Designing a Minibinder for a Clostridial ABC Transporter Substrate-Binding Protein

The target is an ABC transporter substrate-binding protein from Clostridia, possibly only one domain of it.

Target sequence: MDIVLWRMRIKDGKEERAQEWIAFLQEHQEEGNKTLKNEKEHLEIYFFNQENGAAYAYMFVLADDLDYAAKIAENSGNPLDAKHMEYMSVCVDLEDCTQLSPVLALGDFSVFHSKK

Starting binder: MKKKKFRSLIVRFVIFMARQNLKKFAKNDEEEEEIEKEIDEVDKLLDKYGNDKEVEEFIKKLYDDLEDADNSEEVVDALKEFIKKMKELFK

The predicted pose of the binder on its target:
Amino acid sequence: MDIVLWRMRIKDGKEERAQEWIAFLQEHQEEGNKTLKNEKEHLEIYFFNQENGAAYAYMFVLADDLDYAAKIAENSGNPLDAKHMEYMSVCVDLEDCTQLSPVLALGDFSVFHSKK
Amino acid sequence: MKKKKFRSLIVRFVIFMARQNLKKFAKNDEEEEEIEKEIDEVDKLLDKYGNDKEVEEFIKKLYDDLEDADNSEEVVDALKEFIKKMKELFK
């Protein structure tokens, strides 16, 4: 079971495009959920925040194996995945992202059926 | 400690973009196989070294080159240049 929180700086002037990005994901949520299932990702949750005069998107991910998930995503032929990545490249400063690891996770993770 | 670092977002974008360029520019099975082979080598190097600070500039250059590529030859050249730089750095 892998957990990560990405803190992604939104490019100055791209805040409206970031709203469009999330609206796009919401509009196509059913197809997006199938992509997550193929990647064995259980949750992908987005948050926006303003911090020190800059906009940030936070992406929380819970998956069985994030290395596996990355490989599936990178090999995707799905047009929705391509559009999602296009939005991210337009909106996110890829050189100003932070990978945060959990220091504590409480909950019943057995609901995601991953067993050791 | 023992915290596993996952593949960075820019690394994921580089591989995804390389595969999109493969689909876009490969004209036949030979070009497809050549590009795929180079992508697989880049992927292995990024698995091993992709989170090293020393390679950040190489990753950025590869990203820019793939974004600007207009044909299969430019894609292969970008991938091979990255592989060469990485092998020189980690010899």
């Amino acid at each position: 079971m892998d957990i990560v929180l990405w803190r992604m700086r939104i490019k100055d002037g791209k805040e409206e495009r970031a709203q469009e990005w999330i609206a796009f994901l919401q509009e196509h949520q059913e197809e997006g959920n199938k992509t997550l299932k193929n990647e064995k990702e259980h949750l992908e949750i987005y948050f926006f925040n303003q911090e020190n005069g800059a906009a940030y998107a936070y992406m929380f991910v819970l998956a069985d194996d994030l290395d596996y998930a990355a490989k599936i995503a990178e090999n995707s032929g799905n047009p929705l995945d391509a559009k999602h990545m296009e939005y991210m490249s337009v909106c996110v400063d890829l050189e100003d992202c932070t990978q945060l690891s959990p220091v504590l996770a409480l909950g019943d993770f057995s609901v995601f059926h991953s067993k050791k | 400690m023992k915290k596993k670092k996952f593949r960075s977002l820019i690394v994921r974008f580089v591989i995804f973009m390389a595969r999109q360029n493969l689909k876009k520019f490969a004209k036949n099975d030979e070009e497809e196989e050549e590009i795929e082979k180079e992508i697989d080598e880049v992927d292995k190097l990024l698995d091993k070294y992709g989170n090293d600070k020393e390679v950040e500039e190489f990753i950025k250059k590869l990203y820019d080159d793939l974004e600007d590529a207009d044909n299969s030859e430019e894609v292969v050249d970008a991938l091979k240049e990255f592989i060469k730089k990485m092998k020189e750095l980690f010899k």

The structures and the outcomes below are all computed; no experiment stands behind any of them.

1. Problem: Verdict on I15K (helix 1) together with D47L (helix 2), tried on the starting design? Solution: Detrimental, by prediction. In the working design, the binder's I15 packs against the target's E74, and D47 forms a salt bridge with the target's K71. With both mutations the model finds no binding arrangement it trusts, so no new contacts can be read. Leucine has no charge to offer K71, which may be part of the trouble, but the two changes are not separated. The starting design stays.

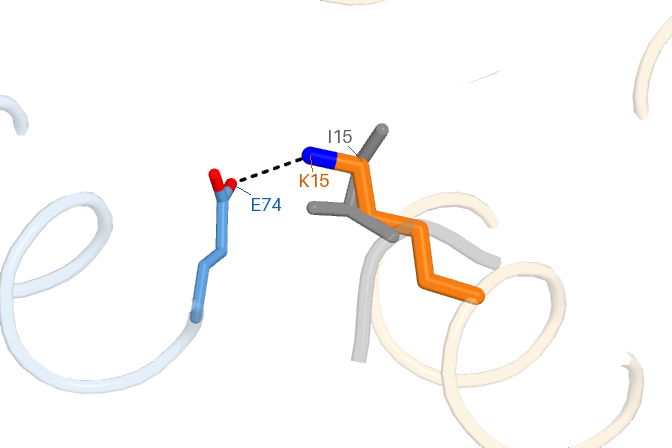
I15K near the target's E74, with the old side chain in gray, the new one in orange and the target's residue in blue. Only one of the repeated predictions is pictured each time, with dashes for its possible hydrogen bonds; the text goes by what most predictions agree on, which may be fewer bonds.

2. Problem: Explain what F6V (loop) and L9M (helix 1) do, as a pair, to the binding of the binder. Solution: They leave predicted binding about unchanged. F6 lies on the target's D2, V4, L66 and Q99; V6 gives up D2 and V4, touches the target's W6 instead, and keeps the backbone hydrogen bond to Q99. L9 packs on W6, M8 and C97 of the target, and M9 swaps M8 for M88. Nearby, the binder's K4 gains salt bridges with D2 and D65, while R12 loses A70. Both new side chains are still nonpolar, which probably helps them stay in place. The working design is not replaced.

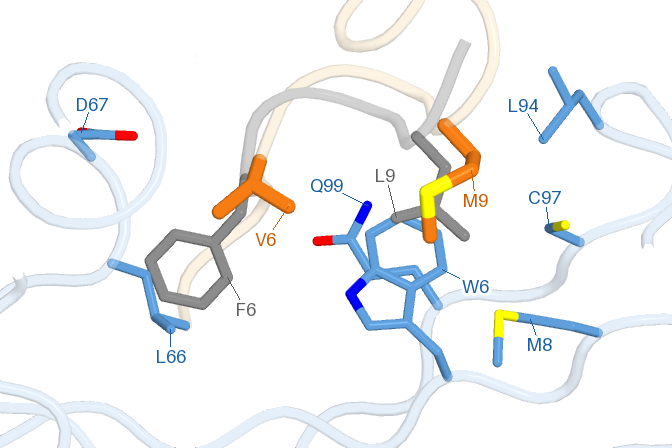
F6V and L9M beside the target's W6, M8, L66, D67, L94, C97 and Q99.

3. Problem: What does F6W (loop), paired with Q20M (helix 1), do to binding? Solution: It weakens binding in the prediction, and the working design stands. The new tryptophan keeps everything F6 had, namely D2, V4, L66, Q99 and the backbone hydrogen bond to Q99, and adds D67. Q20 only brushes the target's S76 and A82, and M20 has no lasting contact. The contact list therefore does not account for the drop. Tryptophan's greater bulk may cost something here that contacts do not show.

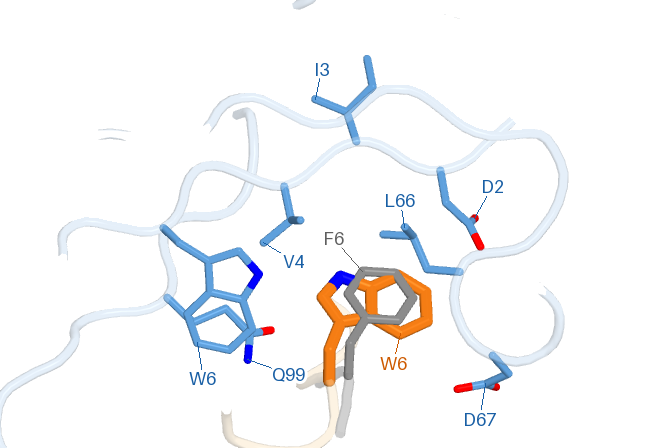
F6W among the target's D2, I3, V4, W6, L66, D67 and Q99.

4. Problem: I hope you don't mind my asking, but does the set F6Y (loop), F13N and K23R (both helix 1) and K60S (helix 3) reduce how well the binder holds onto the target? Solution: No, the predicted hold becomes firmer, and all four are carried forward. Y6 stays on D2, V4 and L66 and keeps its backbone hydrogen bond to Q99, though not its packing there. N13 keeps M85 and L94 but drops M88 and S89. K23 hydrogen-bonds to the backbone of S76; R23 reaches the backbones of both N75 and S76 and packs on G77. S60 trades a salt bridge with E95 for a hydrogen bond. Elsewhere, F16 gains S76 and D81, K53 gains the backbone of E95, and Y63 loses L94. Arginine can form more hydrogen bonds than lysine, a plausible contribution, but the credit belongs to the set.

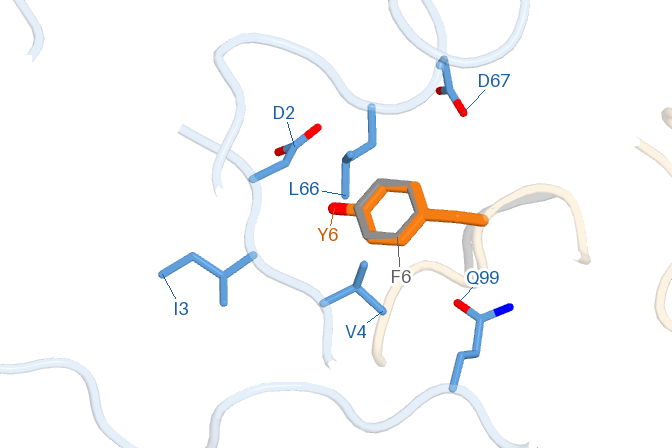
F6Y among the target's D2, I3, V4, L66, D67 and Q99.

5. Problem: Verdict on R23A (helix 1) with Y63E (helix 3)? Solution: Detrimental, and the predicted loss is large, so neither is kept. R23 holds the backbones of N75 and S76 and packs on G77, while Y63 hydrogen-bonds to and packs on the target's S89. The variant gives no trustworthy pose, so what replaces these contacts is unknown. Alanine's side chain cannot hydrogen-bond, which probably hurts at position 23, though Y63E may share the blame.

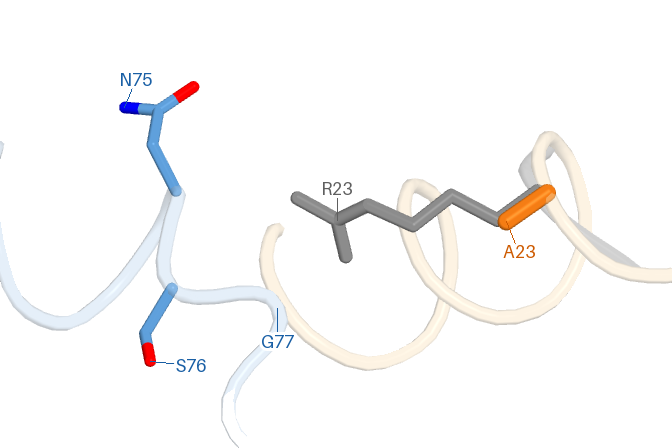
R23A laid onto the earlier design's pose, near the target's N75, S76 and G77.

6. Problem: Explain what R12V and I15T, both in helix 1, do to the binding of the binder. Solution: They leave it about unchanged, according to the model, and the working design stays. R12 packs on A70 and E74; V12 keeps only E74. I15 and T15 both pack on E74. Around them, Y6 regains its packing on Q99, while N13 loses M85 and F16 loses D81. Valine is shorter than arginine, which fits the lost reach to A70.

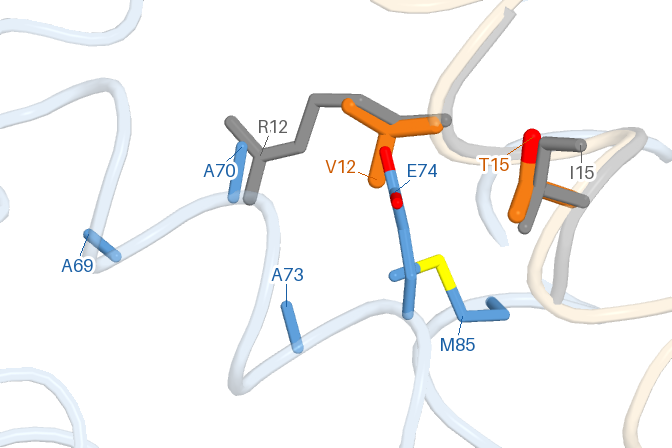
R12V and I15T beside the target's A69, A70, A73, E74 and M85.

7. Problem: What does R12V do to binding when it comes with E30K (helix 2) instead? Solution: It strengthens predicted binding, and both mutations join the working design. The contact changes match the previous round: V12 keeps E74 without A70, Y6 gains Q99, N13 loses M85 and F16 loses D81. Position 30 has no lasting target contact before or after. The contacts thus do not explain the gain. Keeping I15 or adding K30 could account for the difference between the rounds, and nothing here tells them apart.

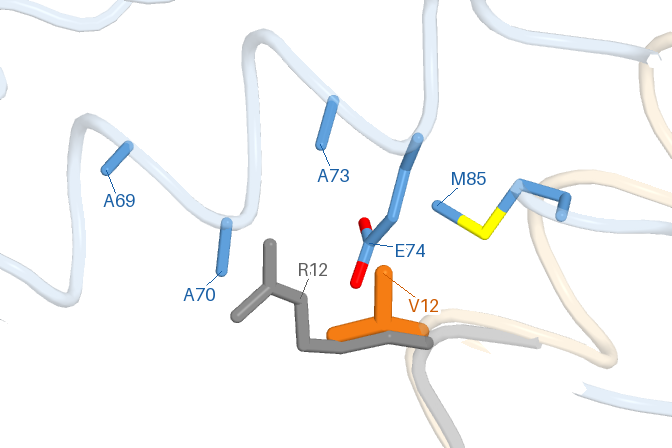
R12V beside the target's A69, A70, A73, E74 and M85.

8. Problem: I hope you don't mind my asking, but does the set S8A (loop), I15N and R23L (both helix 1) and E56I (helix 3) reduce how well the binder holds onto the target? Solution: Yes, the predicted hold is greatly reduced, and the set is dropped. S8 just grazes the target's W6, I15 packs on E74, R23 hydrogen-bonds to the backbones of N75 and S76, and E56 packs on E95. No reliable pose emerges for the variant. Leucine's side chain cannot form R23's hydrogen bonds, a likely contributor, but four changes arrive at once.

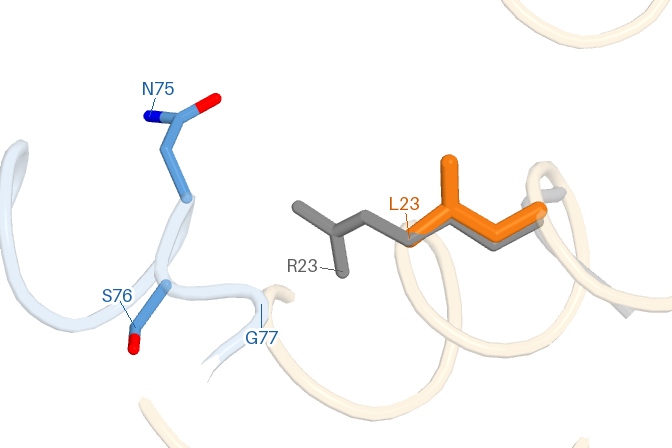
R23L laid onto the earlier design's pose, near the target's N75, S76 and G77.

9. Problem: Verdict on R7N (loop) with I10P (helix 1)? Solution: Detrimental, with a large predicted loss; the working design stays. R7 forms a salt bridge with E74, despite sitting near the target's K71, which is also positive. I10 packs on L94. The model cannot place the variant with confidence. Asparagine carries no charge to pair with E74, which may matter, but I10P cannot be cleared.

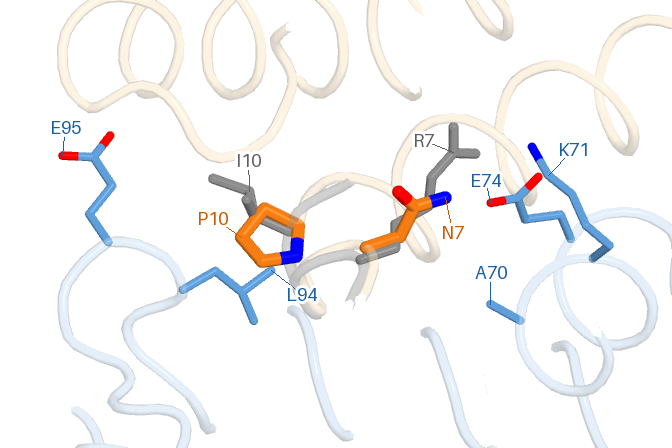
R7N and I10P near the target's A70, K71, E74, L94 and E95.

10. Problem: Explain what K3R (loop), L9G and N13K (both helix 1) and E56R (helix 3) do together to the binding of the binder. Solution: They impair it badly, by prediction, and none is kept. K3 scarcely meets S101. L9 packs on the target's W6 and M8, N13 hydrogen-bonds to the backbone of M85 and packs on L94, and E56 packs on E95. The variant has no dependable pose to compare. Glycine has no side chain to fill L9's place, a reasonable suspect among four.

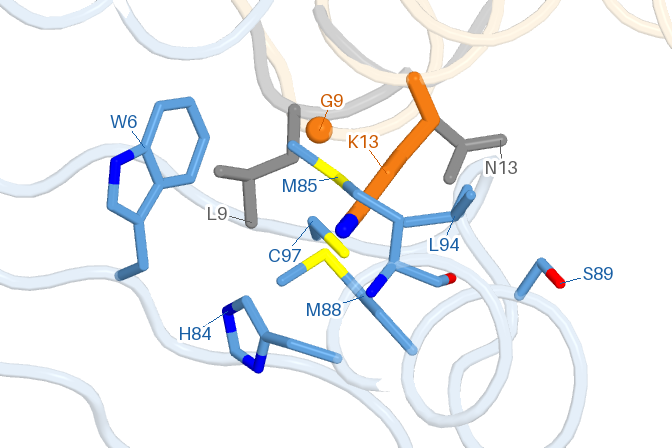
L9G and N13K laid onto the earlier design's pose, near the target's W6, H84, M85, M88, S89, L94 and C97.

11. Problem: What does L9P (helix 1), joined by E56I (helix 3), do to binding? Solution: Nothing notable; predicted binding holds about steady, and the working design is unchanged. P9 stays on the target's W6 and trades M8 for M59 and M88. I56 keeps E95 and adds L94. K4 gains a backbone hydrogen bond to Q99, S8 packs on W6 and I10 reaches C97. Against that, N13 loses L94, R23 loses the backbone of N75 and K53 loses that of E95. Such gains and losses may roughly cancel.

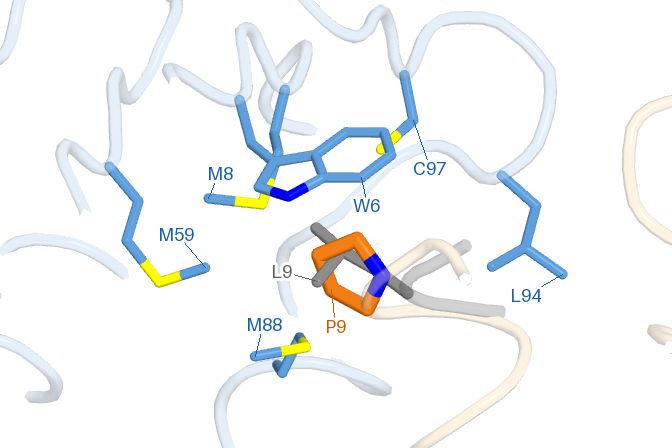
L9P among the target's W6, M8, M59, M88, L94 and C97.

12. Problem: I hope you don't mind my asking, but does I10L (helix 1) with E57K (helix 3) reduce how well the binder holds onto the target? Solution: No, the hold is predicted to become firmer, and both mutations are carried forward. The contacts hardly move: I10 and L10 both pack on L94, and position 57 only grazes E95 either way. E57K does replace a negative charge near the negative E95 with a positive one, which may help, but the pair is not separated.

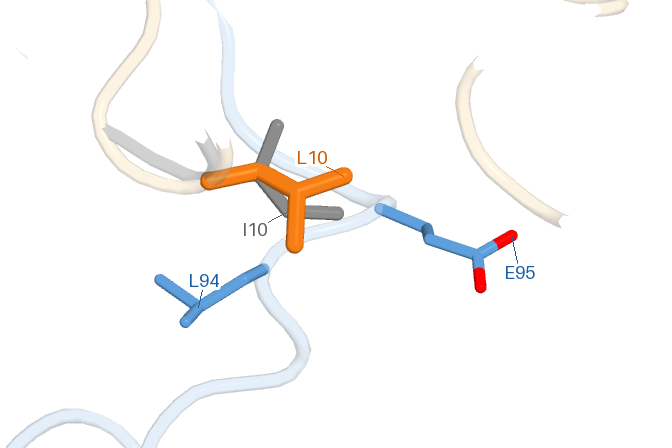
I10L beside the target's L94 and E95.

13. Problem: Verdict on L10E with F16M, both in helix 1? Solution: Detrimental, with a large loss in the prediction, so the working design stays. E10 still packs on L94 but brings a negative charge close to E95. F16 packs on E74, S76, A82 and M85; M16 keeps only M85 and adds A73. N13 loses both the backbone of M85 and its packing on L94, and K53 loses the backbone of E95. Repulsion between E10 and E95 is a likely factor, though F16M may also contribute.

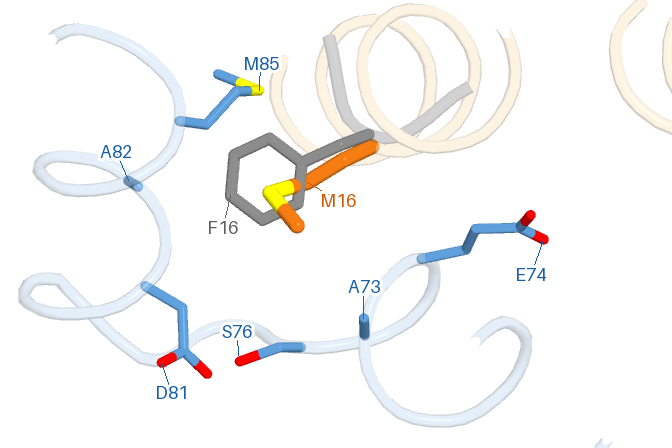
F16M among the target's A73, E74, S76, D81, A82 and M85.

14. Problem: Explain what L9P (helix 1) does to the binding of the binder when Y63L (helix 3) comes with it. Solution: Together they enhance predicted binding, and both enter the working design. L9 packs on the target's W6, M8 and M59; P9 keeps the first two and exchanges M59 for C97. Y63 gives up its hydrogen bond to S89, and L63 merely skims S89 and L94. K4 gains a backbone hydrogen bond to Q99, R7 packs on E74 and S8 on W6. R23 loses the backbone of N75, K53 that of E95, and E56 its packing on E95. Proline is still nonpolar, which suits this greasy patch, but the contacts do not clearly explain the gain.

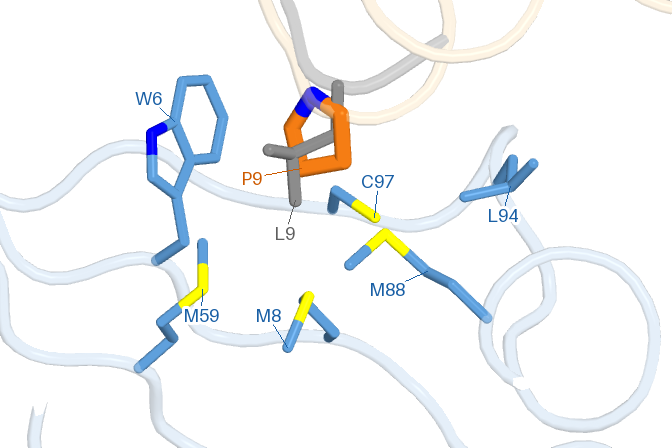
L9P, in the round with Y63L, among the target's W6, M8, M59, M88, L94 and C97.

15. Problem: What does S8T (loop) with V76I (helix 4) do to binding? Solution: Nothing notable; the model has binding about steady, and the working design stays. S8 and T8 both pack on the target's W6, and position 76 has no lasting target contact in either version. Each mutation adds just one carbon to the side chain, which fits so small an effect.

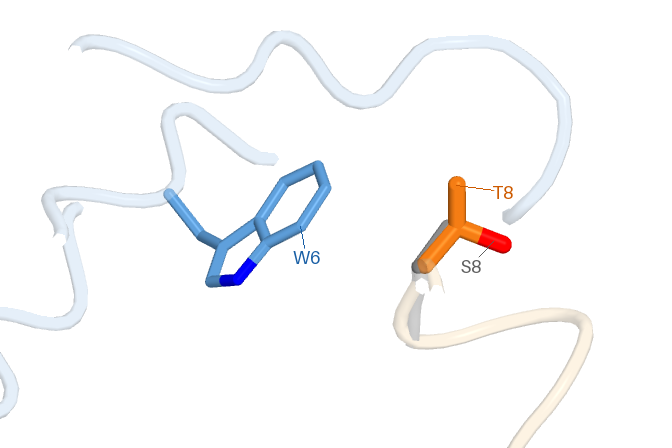
S8T beside the target's W6.

16. Problem: I hope you don't mind my asking, but does D29E (helix 2) with E56I (helix 3) reduce how well the binder holds onto the target? Solution: No, the predicted hold is about unaffected, and the working design is kept. Position 29 has no lasting contact before or after. E56 scarcely meets E95, whereas I56 packs on it. Isoleucine also removes a negative charge near E95, but any benefit seems too small to show.

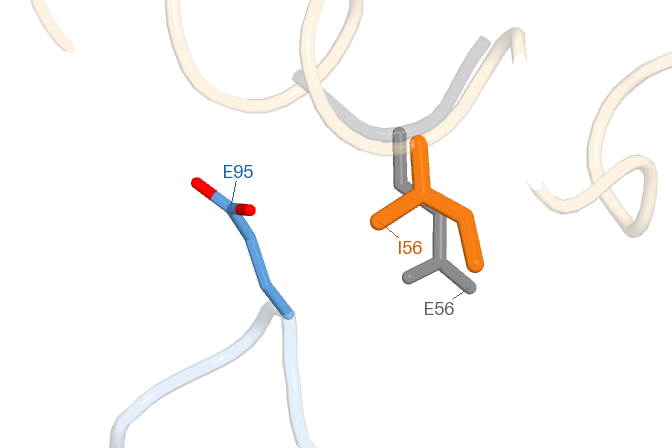
E56I beside the target's E95.

The best design is therefore the one reached with L9P and Y63L, predicted to be far better than the start.

Final binder: MKKKKYRSPLVVNVIFMARQNLRKFAKNDKEEEEIEKEIDEVDKLLDKYGNDKEVEKFISKLLDDLEDADNSEEVVDALKEFIKKMKELFK

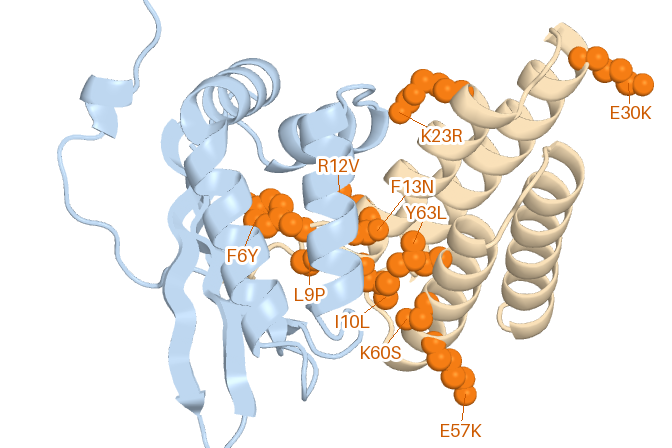
The whole final complex, with the target in pale blue, the binder in pale orange and the side chains that differ from the start as orange spheres.

What does this target want from a binder? The predictions favor a nonpolar start to helix 1. Position 9 meets the target's W6, M8 and C97: methionine and proline are tolerated or better in their pairs, while glycine appears only in a failed set. Position 10 rests on L94 and suits isoleucine or leucine; proline and glutamate there both coincide with large losses. Position 6 seems to favor a mid-sized aromatic, with tyrosine in the final design, valine about level and tryptophan worse in company.

Around E74, S76 and E95, polarity and charge matter more. Arginine at 7 pairs with E74, and a long hydrogen-bonding side chain at 23 reaches the backbone of S76; alanine and leucine at 23 both sit in sets that fail badly. D43, never varied, forms a salt bridge with K71, and R19, also untested, hydrogen-bonds to N75. Position 60 can meet E95 through serine's hydrogen bond. F16 covers E74, S76, D81, A82 and M85, and is best left alone until F16M is tried by itself.

Avoid adding negative charge near E95, and be wary of polar replacements for I15: threonine is about level in its pair, but lysine and asparagine appear in losing sets. Most of these mutations were tried in company, so each lesson is a lead to test singly.